An arginine on one helix of the target, a DUF4258 domain-containing protein from Alphaproteobacteria, marks this binding site: the starting nanobody meets it with an aspartate and two aromatic rings. All structures and outcomes here are computed rather than measured, and may be mistaken.

Target: MKIVYGSHALDTLTERGIERAWVERTLAAPESVEPDPVHPDRMRAFRTVPERDGRVLRVVYVPIPGGARVVTMFLDRGRRRKA

Starting nanobody: EVQLVESGGGLVQAGGSLRLFCAASGFTRPVLFDAWLRQAPGKRREWVADISARGITYYADSVKDRFTISRDNAKNTVSLQMNSLKPEDTAIYFCARATIISYNPPSNQVTVYLYWGQGTQVTVSS

Modelled complex:
């Protein structure tokens, strides 16, 4: 699986104290995935992060052949959104 | 050529134990982390455990206190000790390794590749 980080994504990791391994876990084994409602070329992957008290990490990415290009990511305070 | 080869899978009764091994070869770049994933038929792939280059471990809640990930740098192997096995642990188990494969200064991009092998089957009978 190929995972690409541009400078914006790398800066966001540092600014928000998010480990790259958490993003990679989320992309490799998401708990849920949905289309981005604003940007049609993007997807959202969600996974709880036990290192952060089970907060849900949201990873916004563009699908690419064999992987993903990471756009941004967030730690939400709540539980994973229900369908 | 980089390669990850899993072994140690098999059939075991509930409450039993297995130890999985992952042999890594051909890697020339620094290891970011090693991991174990699993996938049961018709289910999503599950992240089971990982171990960072510094030896910091993570476990999924479903396996915490039953499974132990470890690395042997001298043998270039990663193992998963699985105790108190349950039928729900039945899956194909994959070893994975993450490395940085490129850094492109003009585009200021980092590319990570998550490699994994073909997997080893674990079947837990009740």
């Amino acid at each position: 699986m190929k995972i690409v980080y541009g400078s914006h994504a790398l800066d966001t990791l540092t600014e928000r104290g998010i480990e790259r391994a958490w993003v990679e876990r989320t992309l490799a084994a998401p708990e849920s995935v949905e289309p981005d409602p604003v940007h049609p070329d993007r997807m959202r992957a969600f996974r709880t992060v036990p290192e952060r008290d089970g907060r849900v990490l949201r990873v916004v990415y563009v699908p690419i052949p064999g992987g993903a290009r990471v756009v941004t990511m967030f730690l939400d305070r709540g539980r994973r959104r229900k369908a | 050529e980089v390669q990850l080869v899993e072994s140690g899978g098999g059939l075991v009764q509930a409450g039993g134990s297995l130890r999985l091994f992952c042999a890594a070869s051909g890697f020339t770049r620094p290891v970011l982390f090693d991991a174990w994933l699993r996938q049961a038929p018709g289910k999503r792939r599950e992240w089971v455990a990982d171990i960072s280059a510094r030896g910091i471990t993570y476990y999924a809640d479903s396996v915490k206190d039953r499974f132990t990930i470890s690395r042997d740098n001298a043998k270039n192997t990663v193992s998963l000790q699985m105790n108190s096995l349950k039928p729900e642990d039945t899956a194909i188990y994959f070893c994975a390794r993450a490395t940085i494969i490129s850094y492109n200064p003009p585009s200021n991009q980092v590319t990570v590749y998550l490699y994994w092998g073909q997997g080893t089957q674990v079947t837990v009978s009740s």

That arginine, target R25, forms a salt bridge with binder D50 and lies against binder W47 and Y58. The nanobody's CDR3 loop runs along the target's first strand, where binder N108, V110, V112 and L114 make backbone hydrogen bonds with target S7, Y5, I3 and M1, respectively. Numbering is sequential along each chain. Each variant is built on, and compared with, the working design, the best so far.

## Variant 1: F33H

Q: In CDR1, binder F33 rests on target A21 and E24. What does histidine do here?

A: Predicted affinity falls sharply, and no reliable pose emerges. The smaller, more polar ring may cover A21 poorly.

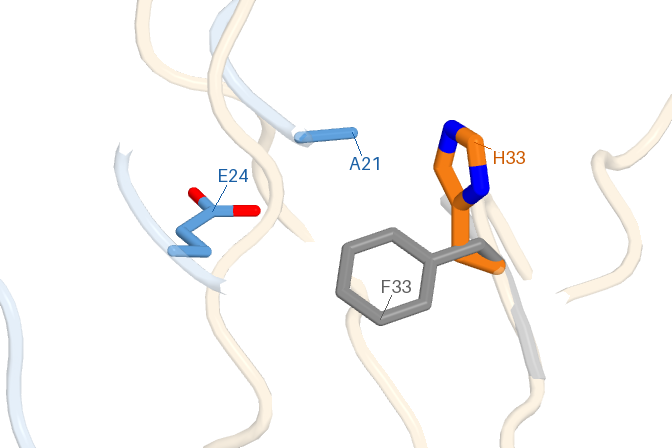
F33H overlaid on the earlier pose, with the old side chain gray, the new one orange and target A21 and E24 blue. Only one of the repeated predictions is pictured each time, with dashes for its possible hydrogen bonds; the text goes by what most predictions agree on, which may be fewer bonds.

## Variant 2: I100L, L114F

Q: In CDR3, I100 grazes target R20, and L114 pairs with the backbone of target M1. How do leucine and phenylalanine fare?

A: Predicted binding is much weaker, with no dependable placement. A ring at 114 might disturb the strand pairing, but neither substitution is isolated.

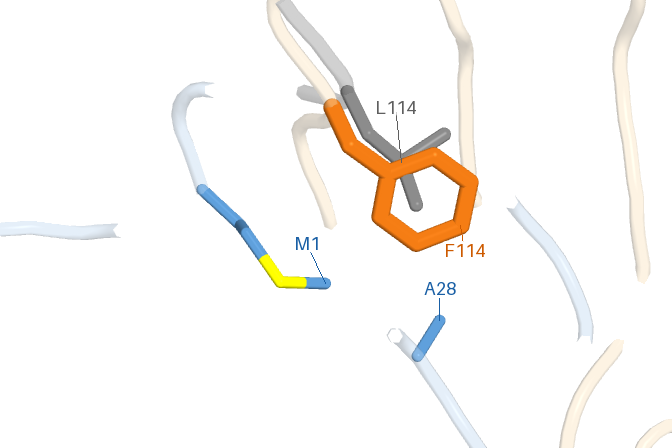
L114F with target M1 and A28.

## Variant 3: D50Y, Y58N

Q: In CDR2, D50 bridges to target R25, while Y58 touches target R25, P50 and E51. What if they become tyrosine and asparagine?

A: The variant is predicted to bind far more weakly, and its pose is uncertain. R25 probably loses both its countercharge and some aromatic cover.

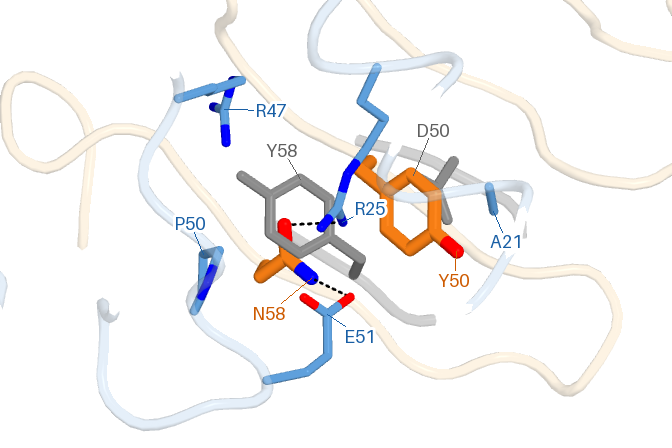
D50Y and Y58N near target R25, P50 and E51.

## Variant 4: L32Q, L114Y

Q: L32 in CDR1 brushes target R20, and L114 bonds to target M1. What follows from glutamine and tyrosine?

A: Predicted affinity falls steeply, leaving no trustworthy pose. This second setback with a ring at 114 suggests crowding, though L32Q may contribute.

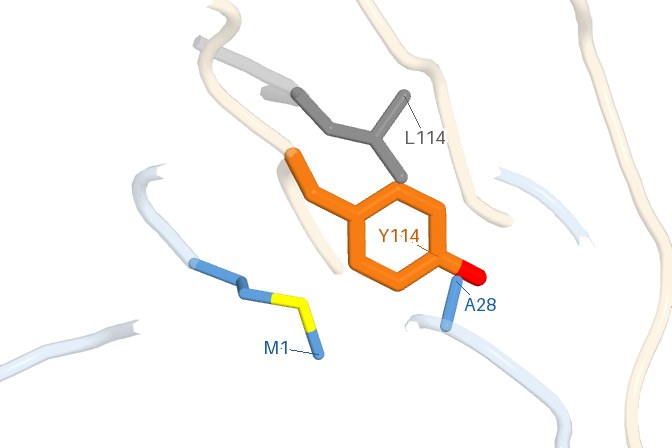
L114Y with target M1 and A28.

## Variant 5: N108Y

Q: N108 in CDR3 lies against target S7 and bonds to its backbone. How does tyrosine compare?

A: Predicted binding is weaker. Y108 still touches S7, but the hydrogen bond is gone, perhaps because the ring pushes the backbones apart.

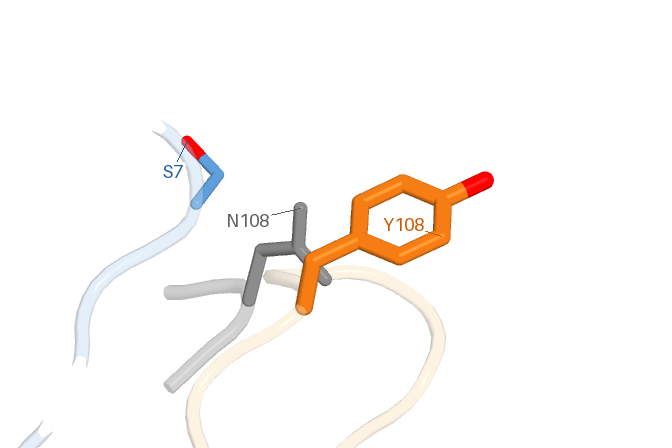
N108Y beside target S7.

## Variant 6: I100Y

Q: Binder I100 only skims target R20. What happens with tyrosine?

A: Predicted affinity falls a long way, and the complex cannot be reliably modelled. Isoleucine's faint contact does not explain this; it may instead support the loop's shape.

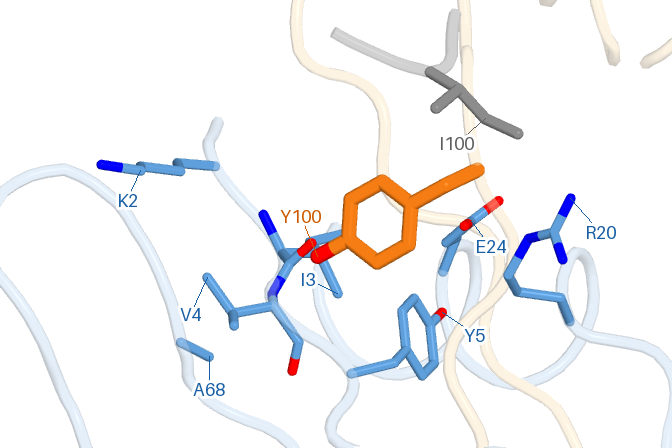
I100Y overlaid on the earlier pose, near target I3, Y5, R20 and E24.

## Variant 7: T111L

Q: T111, midway along the CDR3 strand, leans on target K2. What does leucine change?

A: Predicted binding is far weaker, with no settled pose. Threonine branches at its first side-chain carbon, which favors extended strands, so leucine may hold this shape less well.

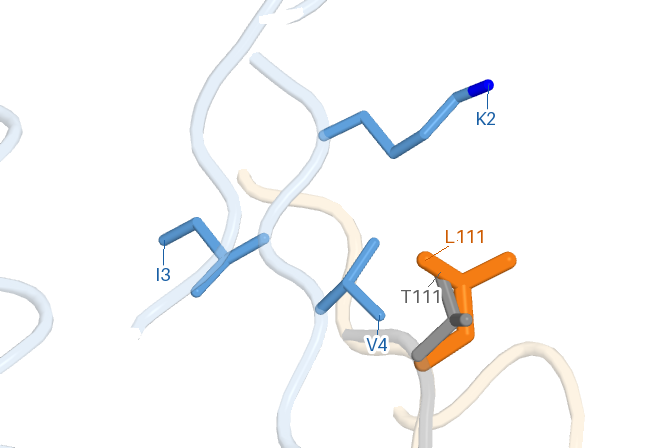
T111L with target K2, I3 and V4.

## Variant 8: Y113E

Q: Y113 in CDR3 covers target M1 and K2. How does glutamate fare?

A: Predicted affinity rises, and Y113E enters the working design. E113 keeps only the K2 contact, while binder I101 takes over from T111 against that lysine. A negative charge likely suits the positive K2.

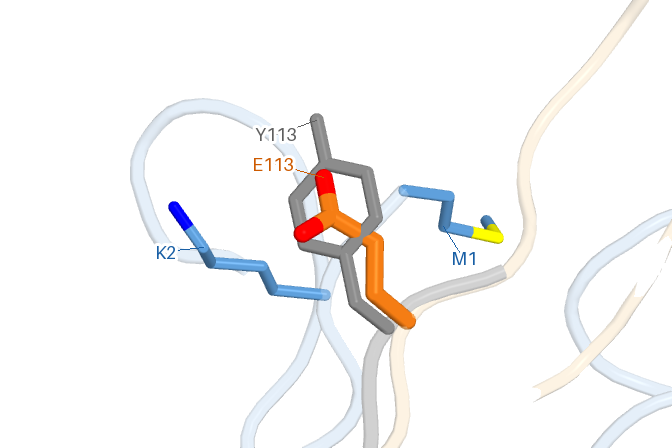
Y113E with target M1 and K2.

## Variant 9: T111D

Q: Binder T111 now just brushes target K2, I3 and V4. What does aspartate do?

A: This variant is predicted to bind more weakly. D111 grazes target M1 and K2, and binder D50 loses its bridge to target R25. Aspartate is a poor strand former and may shift the whole interface.

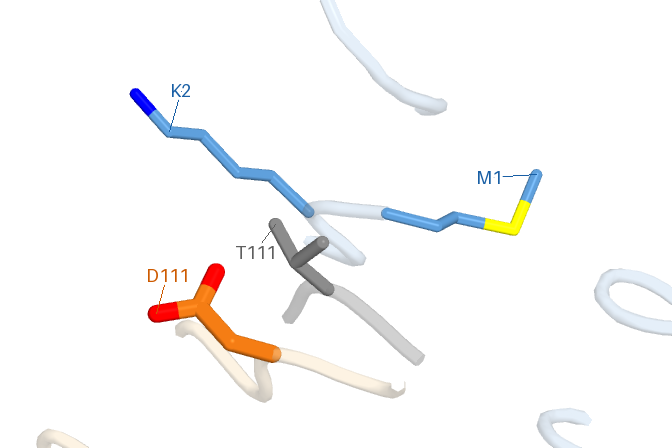
T111D near target M1 and K2, with the old binder overlaid on the new pose.

## Variant 10: L32K, Y58W

Q: Binder L32 has no steady partner, while Y58 touches target R25 and P50 and hydrogen-bonds to target R47. What about lysine and tryptophan?

A: Predicted affinity falls sharply. K32 forms a salt bridge with target E24 but sits near the positive target R20, and W58 retains only P50. Repulsion and lost contacts plausibly outweigh the new bridge.

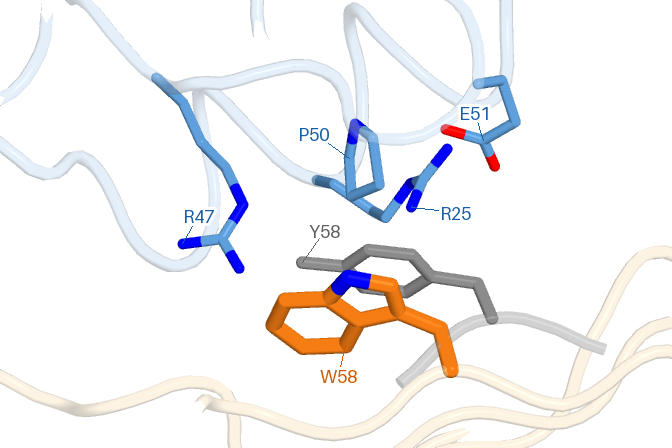
Y58W among target R25, R47, P50 and E51.

## Variant 11: Y58F, V110L

Q: Binder Y58 contacts target R25, R47 and P50, while V110 pairs with target Y5 and touches target L10. How do phenylalanine and leucine compare?

A: Predicted binding is stronger, and both substitutions are kept. F58 gives up the R47 bond and lies against target R25, P50 and E51. L110 keeps its backbone bond and nestles among target Y5, L10 and R20. Fuller packing there is a plausible cause, though either change could be responsible.

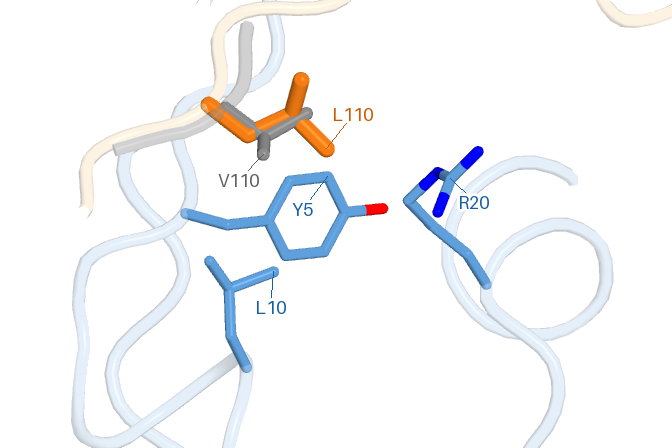
V110L among target Y5, L10 and R20.

## Variant 12: T111R, V112W

Q: Binder T111 skims target I3 and V4, and V112 bonds to the I3 backbone. What follows from arginine and tryptophan?

A: Predicted binding is much weaker. The nanobody sits differently, with W112 on target P35 and R111 lacking a steady partner. The paired strands probably cannot accommodate one or both large side chains.

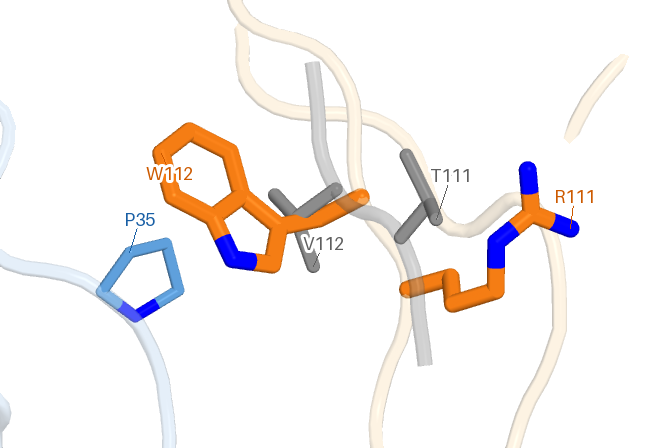
T111R and V112W with target P35, the old binder overlaid on the new pose.

## Variant 13: F33R, Q109E

Q: Binder F33 rests on target A21 and E24, and Q109 in CDR3 on target V4. What do arginine and glutamate do?

A: The variant is predicted to bind more tightly and becomes the working design. E109 keeps V4 and adds a salt bridge to target R69, a likely but unisolated source of the gain. R33 still touches A21, perhaps covering it better with its long stem than histidine can. Binder W47 loses a contact with target A29.

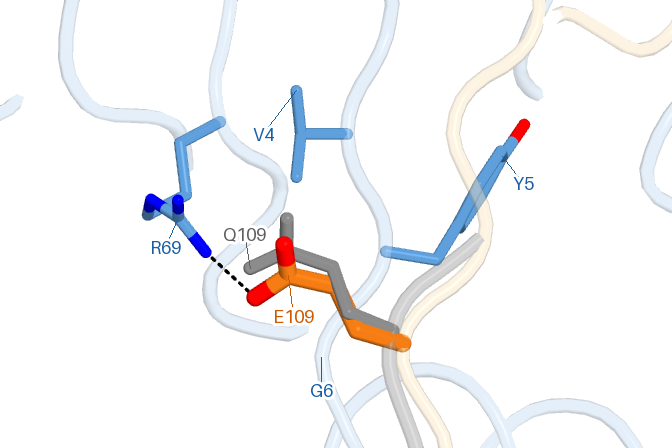
Q109E near target V4 and R69.

## Variant 14: E109S, L110Y

Q: Binder E109 engages target V4 and R69, and L110 sits among target Y5, L10 and R20. What if they become serine and tyrosine?

A: Predicted affinity falls steeply, and no convincing pose remains. Serine cannot form the salt bridge, and tyrosine may overfill the space at 110.

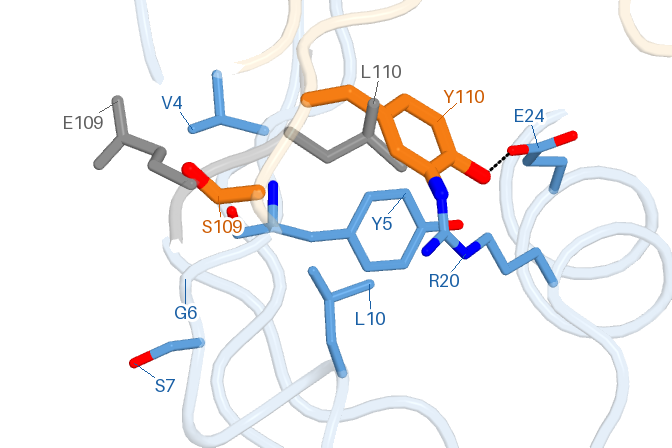
E109S and L110Y near target V4, Y5, L10 and R20.

## Variant 15: T111V, V112L

Q: Binder T111 now rests on target V4, and V112 pairs with target I3. How do valine and leucine fare?

A: Predicted affinity is about unchanged, so neither is kept. V111 adds target K2, L112 adds target Y5, and binder E113 bonds to the backbone of target M1. These modest changes seem to preserve the strand, but the contacts do not explain the lack of gain.

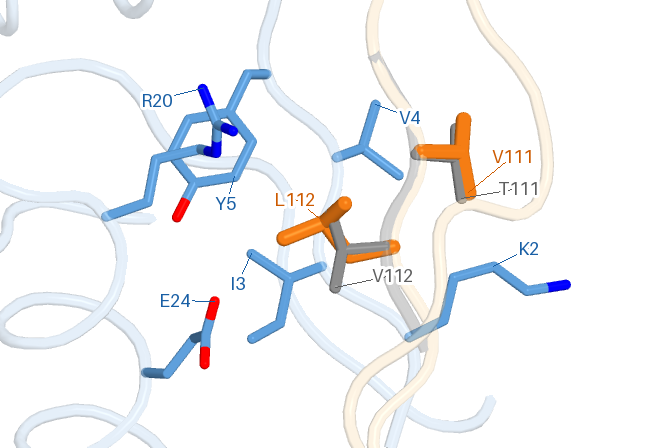
T111V and V112L along target K2, I3, V4 and Y5.

## Variant 16: F58E

Q: Binder F58 lies against target R25, P50 and E51. What does glutamate change?

A: Predicted binding stays roughly level, and F58 remains. E58 keeps P50 and E51 but leaves R25 and brings its negative charge close to E51. Binder W47 trades target A28 for P50, V112 gains target E24, and R44 loses target E31. These adjustments may offset the local cost.

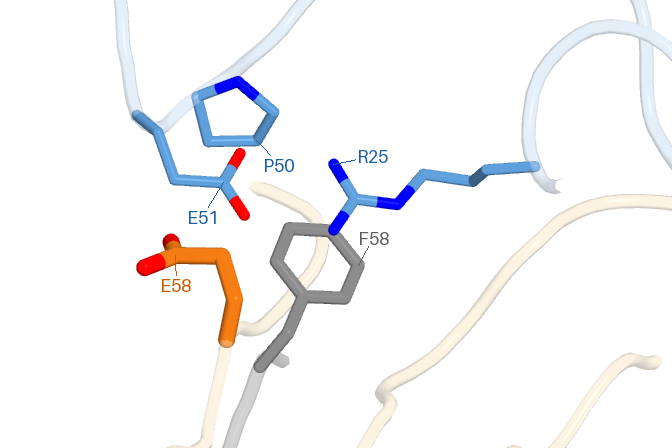
F58E with target R25, P50 and E51.

## The resulting design

The best design is variant 13, carrying F33R, Y58F, Q109E, V110L and Y113E. It is predicted to bind far more tightly than the start, with a confidently modelled interface.

Final nanobody: EVQLVESGGGLVQAGGSLRLFCAASGFTRPVLRDAWLRQAPGKRREWVADISARGITFYADSVKDRFTISRDNAKNTVSLQMNSLKPEDTAIYFCARATIISYNPPSNELTVELYWGQGTQVTVSS

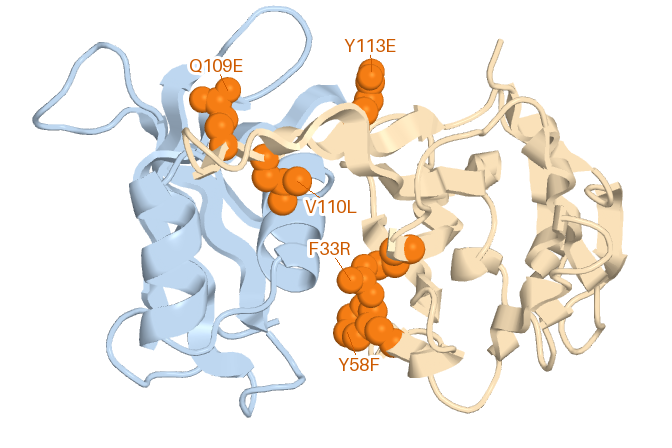
The final complex, target pale blue and binder pale orange, with side chains that differ from the start as orange spheres.

## What this target wants

The predictions favor a CDR3 strand whose backbone at 108, 110, 112 and 114 pairs with target S7, Y5, I3 and M1. Asparagine suits 108, and moderate aliphatic side chains suit the other three, notably leucine at 110. Position 111 appears to prefer a small branched residue. Glutamates at 109 and 113 form salt bridges with target R69 and K2 in the final model.

At the helix, the predictions favor keeping binder D50 and W47 against target R25. Binder position 58 accepts phenylalanine or glutamate, and 33 accepts phenylalanine or arginine against target A21.

They argue against histidine at 33, leucine or aspartate at 111, and new aromatic rings in CDR3. The evidence against rings is direct at 100 and 108, but comes only from paired substitutions at 110, 112 and 114.